# Reshaping a minibinder against a GNAT family N-acetyltransferase

The surface this binder covers is the edge of a β-sheet and the helices on either side of it, a patch of hydrophobic side chains bordered by lysines and other polar groups. It belongs to a GNAT family N-acetyltransferase from Flavobacteriia.

Target sequence: MKVPTKGTAYADKELNNMYQAYSVPRSKYFVVEFGDQILGGAGIMPLNREAENICELQKMYLHPKARGKGVGSNLLKLCLSFARENNFSLCYLETMPYMLDAQELYRKNGFVYINKPMGDTGHYSCSVWMTKEL

Starting minibinder, 91 residues: MDDFYPIFSISPDSIKTEIYFPFPDDDDEGIHLGMLEYRFSDKKYYLYYEEDGEEKEKEFESKEKALEYIRKKAREQYKELRKKKGFDDNN

Co-folded model of the target and the binder:
């Protein structure tokens, strides 16, 4: 099924890819749009190779034009509300040490640091891991 | 007042858009105005919002008319919230 929203050909393709990627059960991607531009997004998906009650917050992105307006907090709250409605009790994320503003947003919303990754992720460039009980 | 911003998700049967507008203070959170649903089955827009403690639903023939109504509501709520937080004193 094609995404019915119109935009540039590039924006339509990326939006369709996200919709398809998050079409599996208990998964959803949220998009921040201003004008016909996508200025951010974030998704929830079951955490691979973990207990059924654990989800991962993925692909959290916010363009500088959308910062400072409560957008990040509300995007995160929508993701967490979706996670609760789908019977997840723990939300996990990975991020980069230099993503200080994102980490502050997560801490303000009840995420805490943990000292090792969850899931079967191997050794990747992300080295900051956080969880929040839902 | 700045304009509102939408956060939407796409489902097989509709596009659901949560509507927020910015509020410049220490909360770092926008004000949630409601949710606008575009249903694929009848191609109509439905706005769900709260007014005076009551849930309301309003149908619109176009996106533009829905957005005009939402902007009016945003301005009213923004002014009311500024009085509370900027303290008001009103006179």
């Amino acid at each position: 099924m094609k995404v019915p929203t119109k935009g540039t050909a590039y924006a339509d393709k990326e939006l369709n890819n996200m919709y398809q990627a998050y079409s599996v059960p208990r998964s959803k991607y949220f998009v921040v749009e201003f004008g016909d531009q996508i200025l951010g997004g974030a998704g929830i998906m079951p955490l691979n190779r973990e207990a059924e009650n654990i989800c991962e917050l993925q692909k959290m992105y916010l363009h500088p034009k959308a910062r400072g307006k409560g957008v990040g907090s509300n995007l995160l709250k929508l993701c967490l509300s979706f996670a609760r409605e789908n019977n997840f009790s723990l939300c996990y994320l990975e991020t980069m040490p230099y993503m200080l503003d994102a980490q502050e947003l997560y801490r303000k919303n009840g995420f805490v640091y943990i000292n090792k990754p969850m899931g079967d992720t191997g050794h990747y460039s992300c080295s900051v891991w956080m969880t929040k009980e839902l | 007042m700045d304009d509102f911003y939408p956060i939407f998700s796409i489902s097989p049967d509709s596009i659901k858009t949560e509507i927020y507008f910015p509020f410049p203070d220490d909360d770092d959170e926008g004000i949630h105005l409601g949710m606008l649903e575009y249903r694929f089955s009848d191609k109509k827009y439905y706005l769900y919002y709260e007014e005076d403690g009551e849930e309301k639903e309003k149908e619109f023939e176009s996106k533009e008319k829905a957005l005009e109504y939402i902007r009016k509501k945003a301005r009213e709520q923004y002014k009311e919230l500024r009085k509370k937080k900027g303290f008001d004193d009103n006179n």

Every structure here, and every effect on binding, comes from computation rather than experiment.

The binder's first strand runs along the target's sheet, with binder P6 and F8 making backbone hydrogen bonds to target E33 and V31. Binder Y5 reaches the target's K69–V71 segment, I7 lies against target F30, V32, N74, L75 and L78, and I10 meets target L15 and Y19. Each variant below swaps binder residues in the working design, meaning the best one so far, and is compared with it.

## F8E and D28N

Relative to the working design, predicted binding deteriorates sharply with F8E and D28N. Binder F8 normally rests against target L15, V31 and E33, while D28 forms a salt bridge with target K108. The variant has no reliable docked position. A carboxylate among hydrophobic groups and beside another glutamate is a plausible culprit, but the two swaps cannot be separated. Neither is kept.

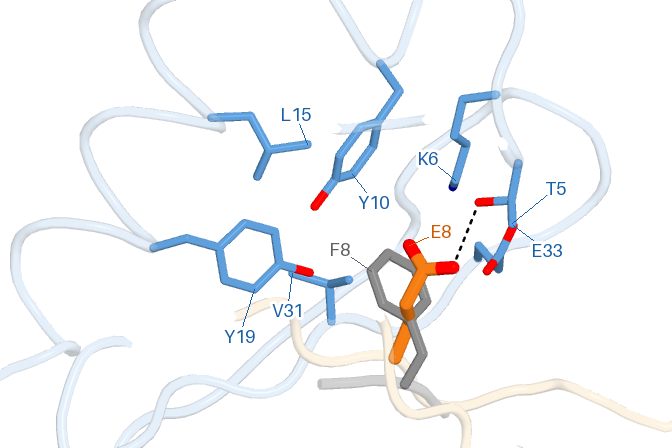
Binder F8E, with the old side chain gray, the new one orange, and target residues including L15, V31 and E33 blue. In every panel, a dashed line is a polar contact in that particular model; some don't hold up in repeat predictions, and the text doesn't count them.

## F8Y

Introduced into the working design, F8Y produces essentially no change in predicted binding. Tyrosine preserves the phenylalanine's contacts and adds target A9, while binder I10 shifts from target L15 to target Y10. The site seems to accept a hydroxyl on the ring without rewarding it, and F8 stays.

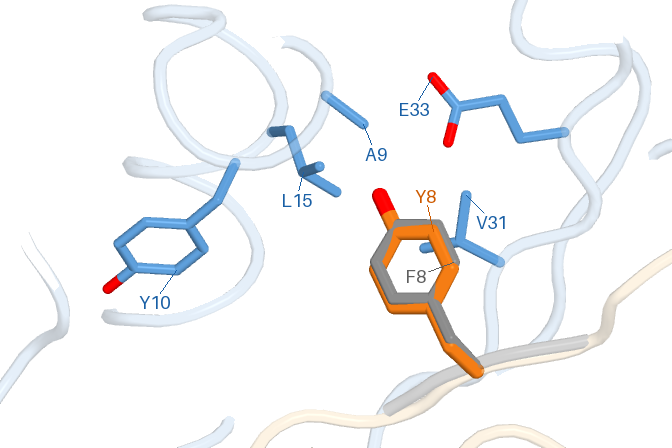
Binder F8Y among target A9, Y10, L15, V31 and E33.

## Y5D

I'd call Y5D a heavy loser for predicted binding. Binder Y5 lies against target K69 and V71 and hydrogen-bonds to target N74 and the backbone of K69 and G70. With aspartate, no convincing complex emerges. It is probably too short to reach those partners, and it offers little nonpolar surface. Y5 stays.

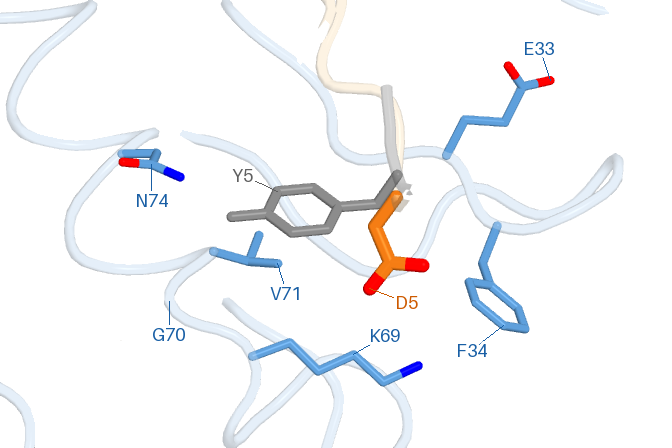
Binder Y5D beside target F34, K69, G70, V71 and N74.

## D3S and F4Q

The computed outcome of D3S with F4Q is a greatly destabilized complex. Neither original residue holds a lasting contact with the target, yet the variant cannot be placed with confidence, so contacts do not explain this. F4 might support the binder's own first strand. Both swaps are dropped.

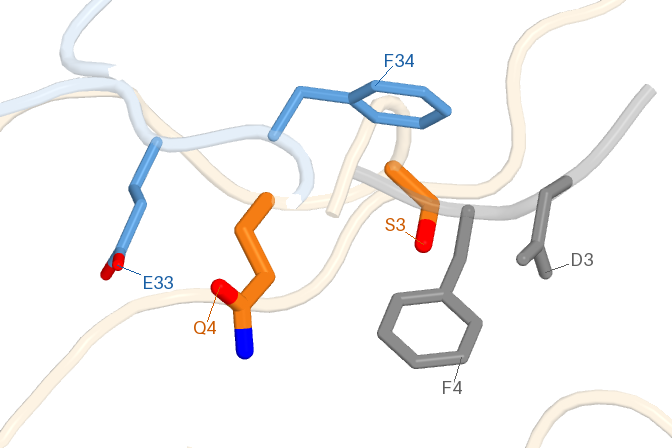
Binder D3S and F4Q near target E33 and F34, with the variant laid onto the earlier design's pose.

## I10W and D27T

Modeling suggests that the binder gains affinity with I10W and D27T. Tryptophan keeps the isoleucine's contacts with target L15 and Y19 and extends to target V3 and V31, as though the indole fills a hydrophobic patch more completely. Binder position 27 has no stable contact before or after, although neighboring D28 gains a backbone hydrogen bond to target G70. The tryptophan is the more obvious explanation, but it is not tested alone. Both swaps enter the working design.

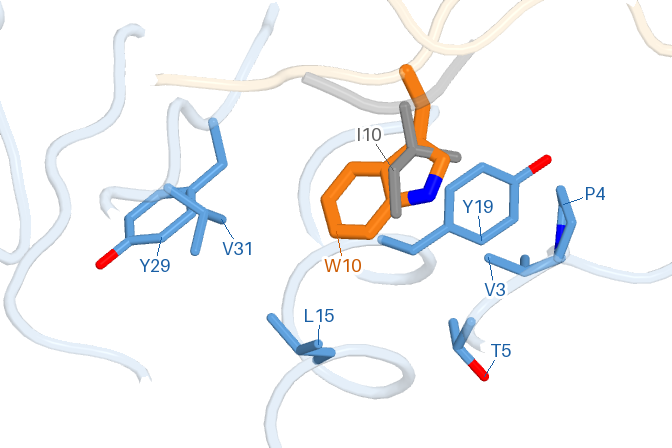
Binder I10W with target V3, L15, Y19, Y29 and V31.

## Y5V

With Y5V, predicted binding falls far below that of the working design. Valine is hydrophobic and comfortable in a strand, but its side chain cannot replace the tyrosine's hydrogen bonds to target K69, G70 and N74, and the binding mode becomes uncertain. Since aspartate also fails here, I suspect the position needs reach, and perhaps a polar tip. The swap is discarded.

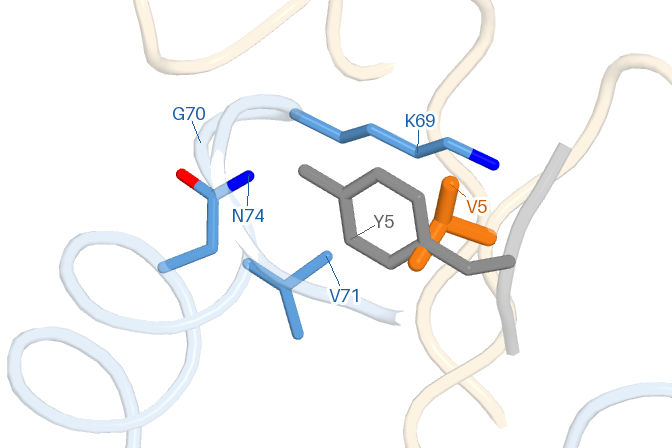
Binder Y5V facing target K69, G70, V71 and N74.

## Y20W

Placed in the working design, Y20W produces a loss in predicted binding. Y20, on the binder's second strand, now touches target N74. Tryptophan adds target L78, and binder E29 picks up hydrogen bonds to target S73 and N74. These added contacts do not account for the loss, though the larger ring may fit awkwardly against the helix. Y20 stays.

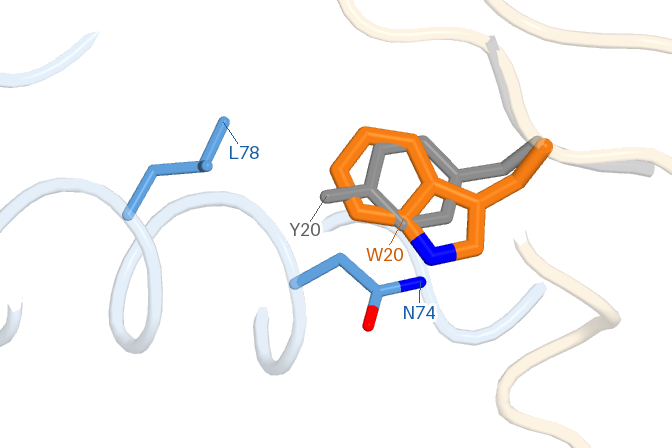
Binder Y20W next to target N74 and L78.

## F8Y and Y20I

I'd count F8Y with Y20I as a major loss for predicted binding. The original rings contact target L15, V31 and E33 from position 8 and target N74 from position 20, but the variant finds no dependable pose. F8Y alone is neutral in the starting design, which points suspicion at Y20I. A branched aliphatic side chain may be a poor substitute for a flat ring there. Neither is carried forward.

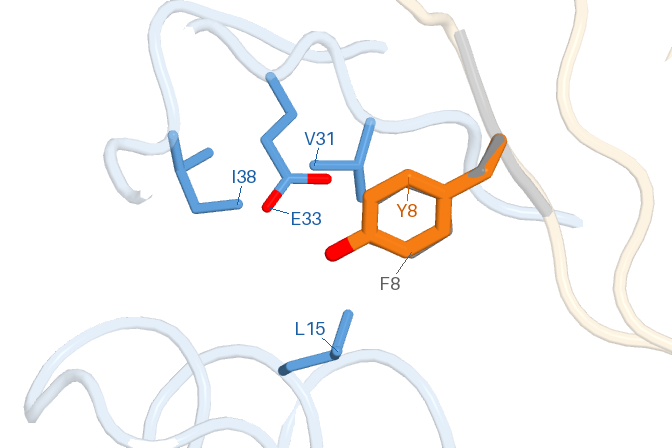
The binder's F8Y swap with target L15, V31, E33 and I38.

## P6L

The modeled outcome of P6L is a much more stable complex. Leucine, like proline, lies against target E33 and shares a backbone hydrogen bond with it. Elsewhere, binder F8 loses contact with target E33 and W10 with target L15, so the contacts alone do not explain the gain. My inference concerns the backbone: proline lacks an amide hydrogen and restricts strand geometry, and replacing it may allow more regular pairing with the target's sheet. P6L joins the working design.

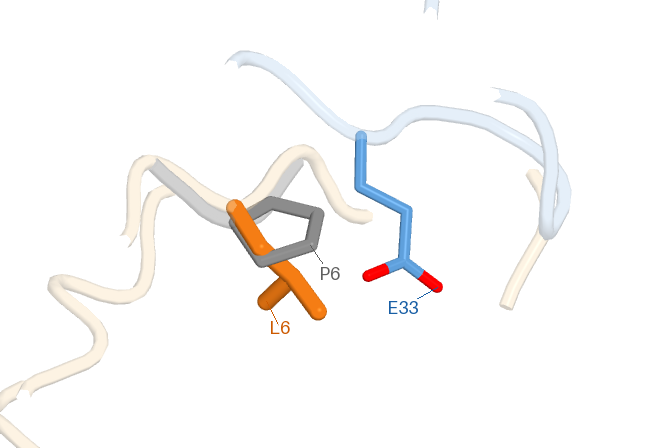
Binder P6L alongside target E33.

## K73F

Modeling suggests that the binder retains its affinity with K73F. This position in the binder's first helix makes no persistent target contact as either lysine or phenylalanine, so the new ring presumably has nothing to engage. The swap is not adopted.

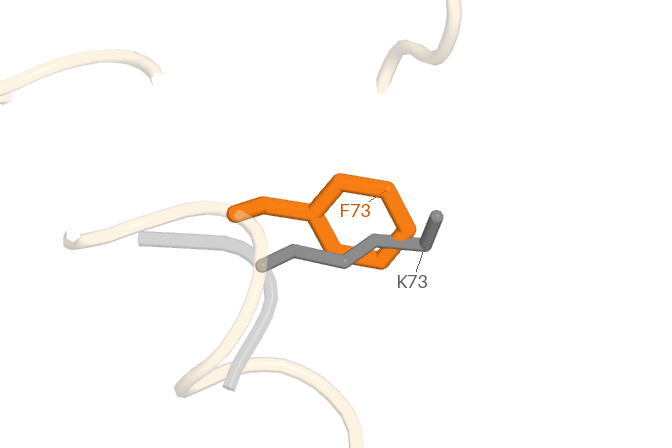
Binder K73F, with no target residue close enough to draw.

## F8Y and F21E

Predicted binding holds about level with F8Y and F21E. Tyrosine keeps the backbone hydrogen bond and packing with target V31 but gives up target I38, and binder position 21 has no stable contact in either form. Binder W10 regains target L15, while binder D26 touches target G68 and forms a salt bridge with target K69. This brings no net benefit, and the working design stands.

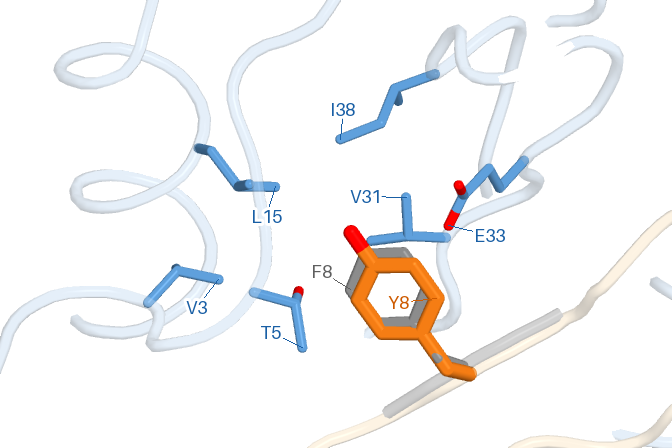
Binder F8Y surrounded by target V3, T5, L15, V31, E33 and I38.

## P12E and P22I

Added to the working design, P12E and P22I produce no appreciable change in computed binding. Binder P22 only grazes target K69, whereas isoleucine settles against target F34 and K69, and binder G30 gains a backbone hydrogen bond to that lysine. Position 12 has no lasting partner either way. Extra packing from this loop appears to be worth little, and neither swap is kept.

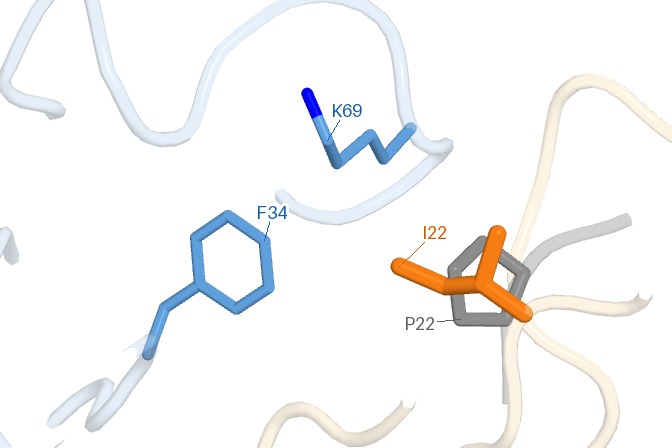
Binder P22I beside target F34 and K69.

## F40Y

I'd call F40Y neutral for predicted binding. The contact between binder F40 and target M1 disappears. Meanwhile binder S11 hydrogen-bonds to target K28, and binder E29 adds contacts with target N74 and K77. Either these changes balance or the target's N-terminus contributes little. F40 stays.

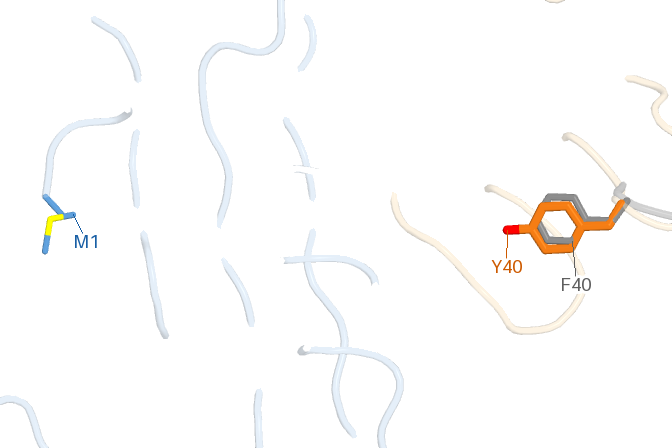
Binder F40Y near target M1.

## S11D and Y20F

The predicted outcome of S11D with Y20F is a complex about as stable as before. Aspartate turns a glancing contact with target K28 into a salt bridge. Phenylalanine keeps target N74 and adds L78, while binder F40 loses target M1. Exposed salt bridges often gain little over solvation by water, and the hydroxyl of binder Y20 looks dispensable, unless the two effects cancel. Neither swap is retained.

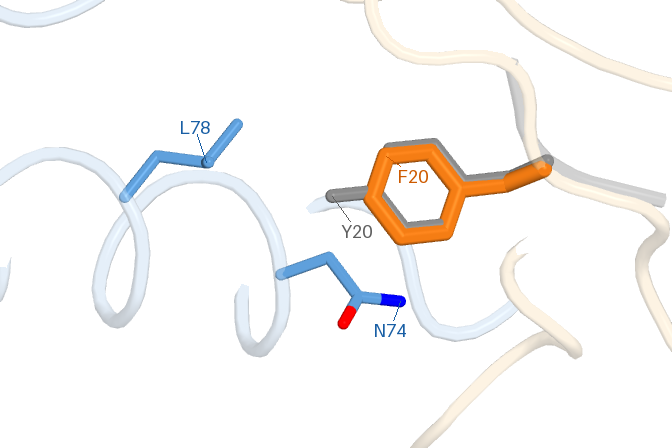
Binder Y20F against target N74 and L78.

## P22L and F40I

Modeling indicates that the binder keeps roughly the same affinity with P22L and F40I. Leucine reaches target F34 and K69, as isoleucine does, and binder G30 again bonds to the K69 backbone. Binder I40 still touches target M1, but binder E29 loses its salt bridge with target K77. Again a larger side chain at position 22 comes with no overall gain, and the working design is unchanged.

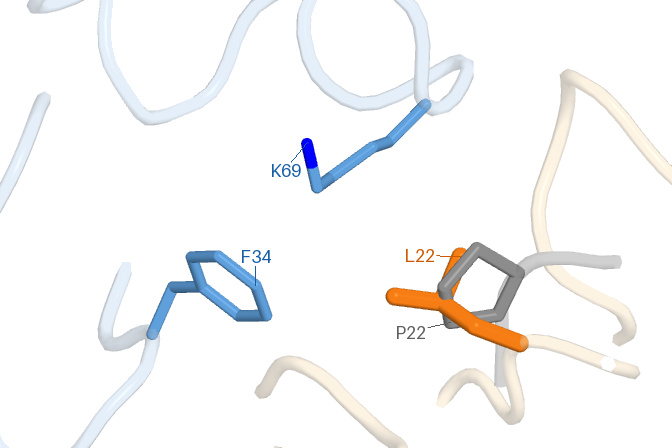
Binder P22L with target F34 and K69.

## Y5F and L6W

Relative to the working design, predicted binding deteriorates with Y5F and L6W. Tryptophan preserves the leucine's interactions with target E33, although binder K63 loses its salt bridge to that residue. Phenylalanine still lies against target F34 and V71 but loses the packing with target K69 and all of the tyrosine's hydrogen bonds. Binder W10 and E29 gain contacts with target L15 and N74, respectively. The missing hydroxyl is a likely cause of the loss, but the bulky tryptophan may contribute. Both are dropped.

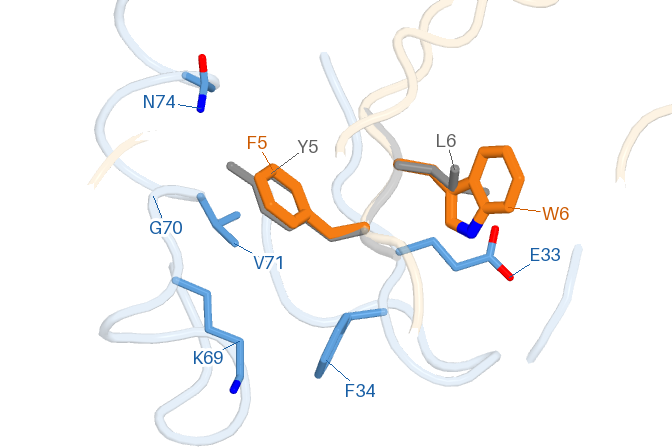
Binder Y5F and L6W with target E33, F34, K69, G70, V71 and N74.

## Y38I

Introduced into the working design, Y38I weakens predicted binding. Neither side chain on this third binder strand steadily touches the target, and binder W10 even regains target L15, so the interface offers no explanation. The tyrosine may help support the binder's own sheet. It stays.

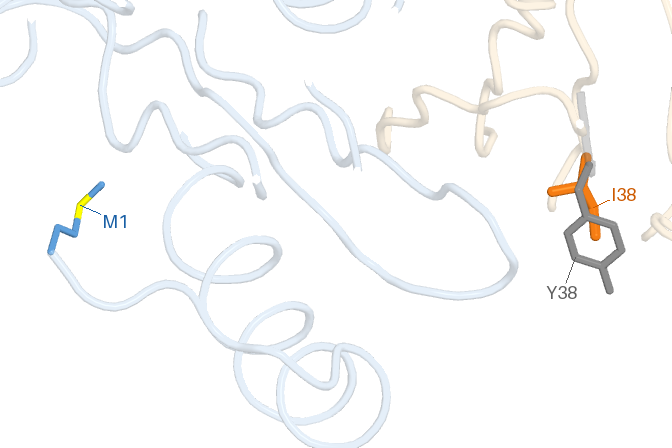
Binder Y38I, with target M1 nearby.

## L6Y and E29G

I'd rate L6Y with E29G a draw for predicted binding. Tyrosine interacts with target E33 as leucine does. Glycine gives up the hydrogen bond to target S73 and the salt bridge to target K77, and merely brushes target K69, G70 and N74. Binder W10 regains target L15, while Y5 loses its contacts with target K69 and G70 but keeps its bond to N74. That bond may therefore be the more valuable one, although compensation is possible. Neither swap is taken up.

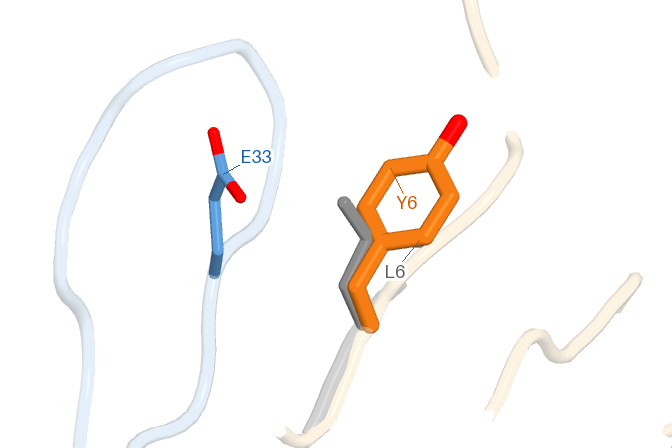
Binder L6Y next to target E33.

## The resulting design

The best design overall carries P6L, I10W and D27T. It is predicted to bind far better than the starting design, and its interface is modeled with confidence.

Final sequence: MDDFYLIFSWSPDSIKTEIYFPFPDDTDEGIHLGMLEYRFSDKKYYLYYEEDGEEKEKEFESKEKALEYIRKKAREQYKELRKKKGFDDNN

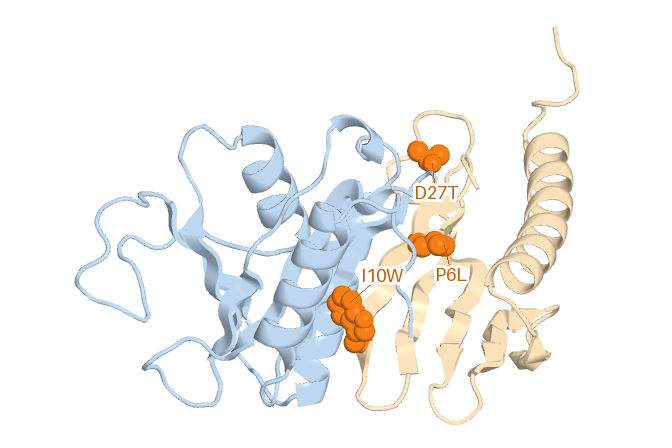
The whole final complex, with the target pale blue, the binder pale orange, and the side chains changed by P6L, I10W and D27T as orange spheres.

## What this target wants from a binder

The predictions favor a strand, binder positions 5 to 10, that pairs with the backbone of target V31 and E33. Position 5 does best with tyrosine, which combines packing against target F34 and V71 with a hydrogen bond to N74. Position 6 strongly prefers leucine to proline and appears to tolerate tyrosine. Position 8 takes phenylalanine or tyrosine against target V31. Tryptophan at 10, tested only together with D27T, covers target V3, Y19 and V31. Binder I7, never varied, sits among target F30, L75 and L78. On the second strand, position 20 seems to suit a single aromatic ring facing target N74.

The models argue against short side chains at binder position 5 and tryptophan at 20 and, from paired swaps, against glutamate at 8 and isoleucine at 20. Extra loop contacts and peripheral salt bridges bring no evident predicted gain. Binder Y38 and the D3–F4 pair are best left alone, since changing them costs predicted binding even though they hold no lasting contact with the target.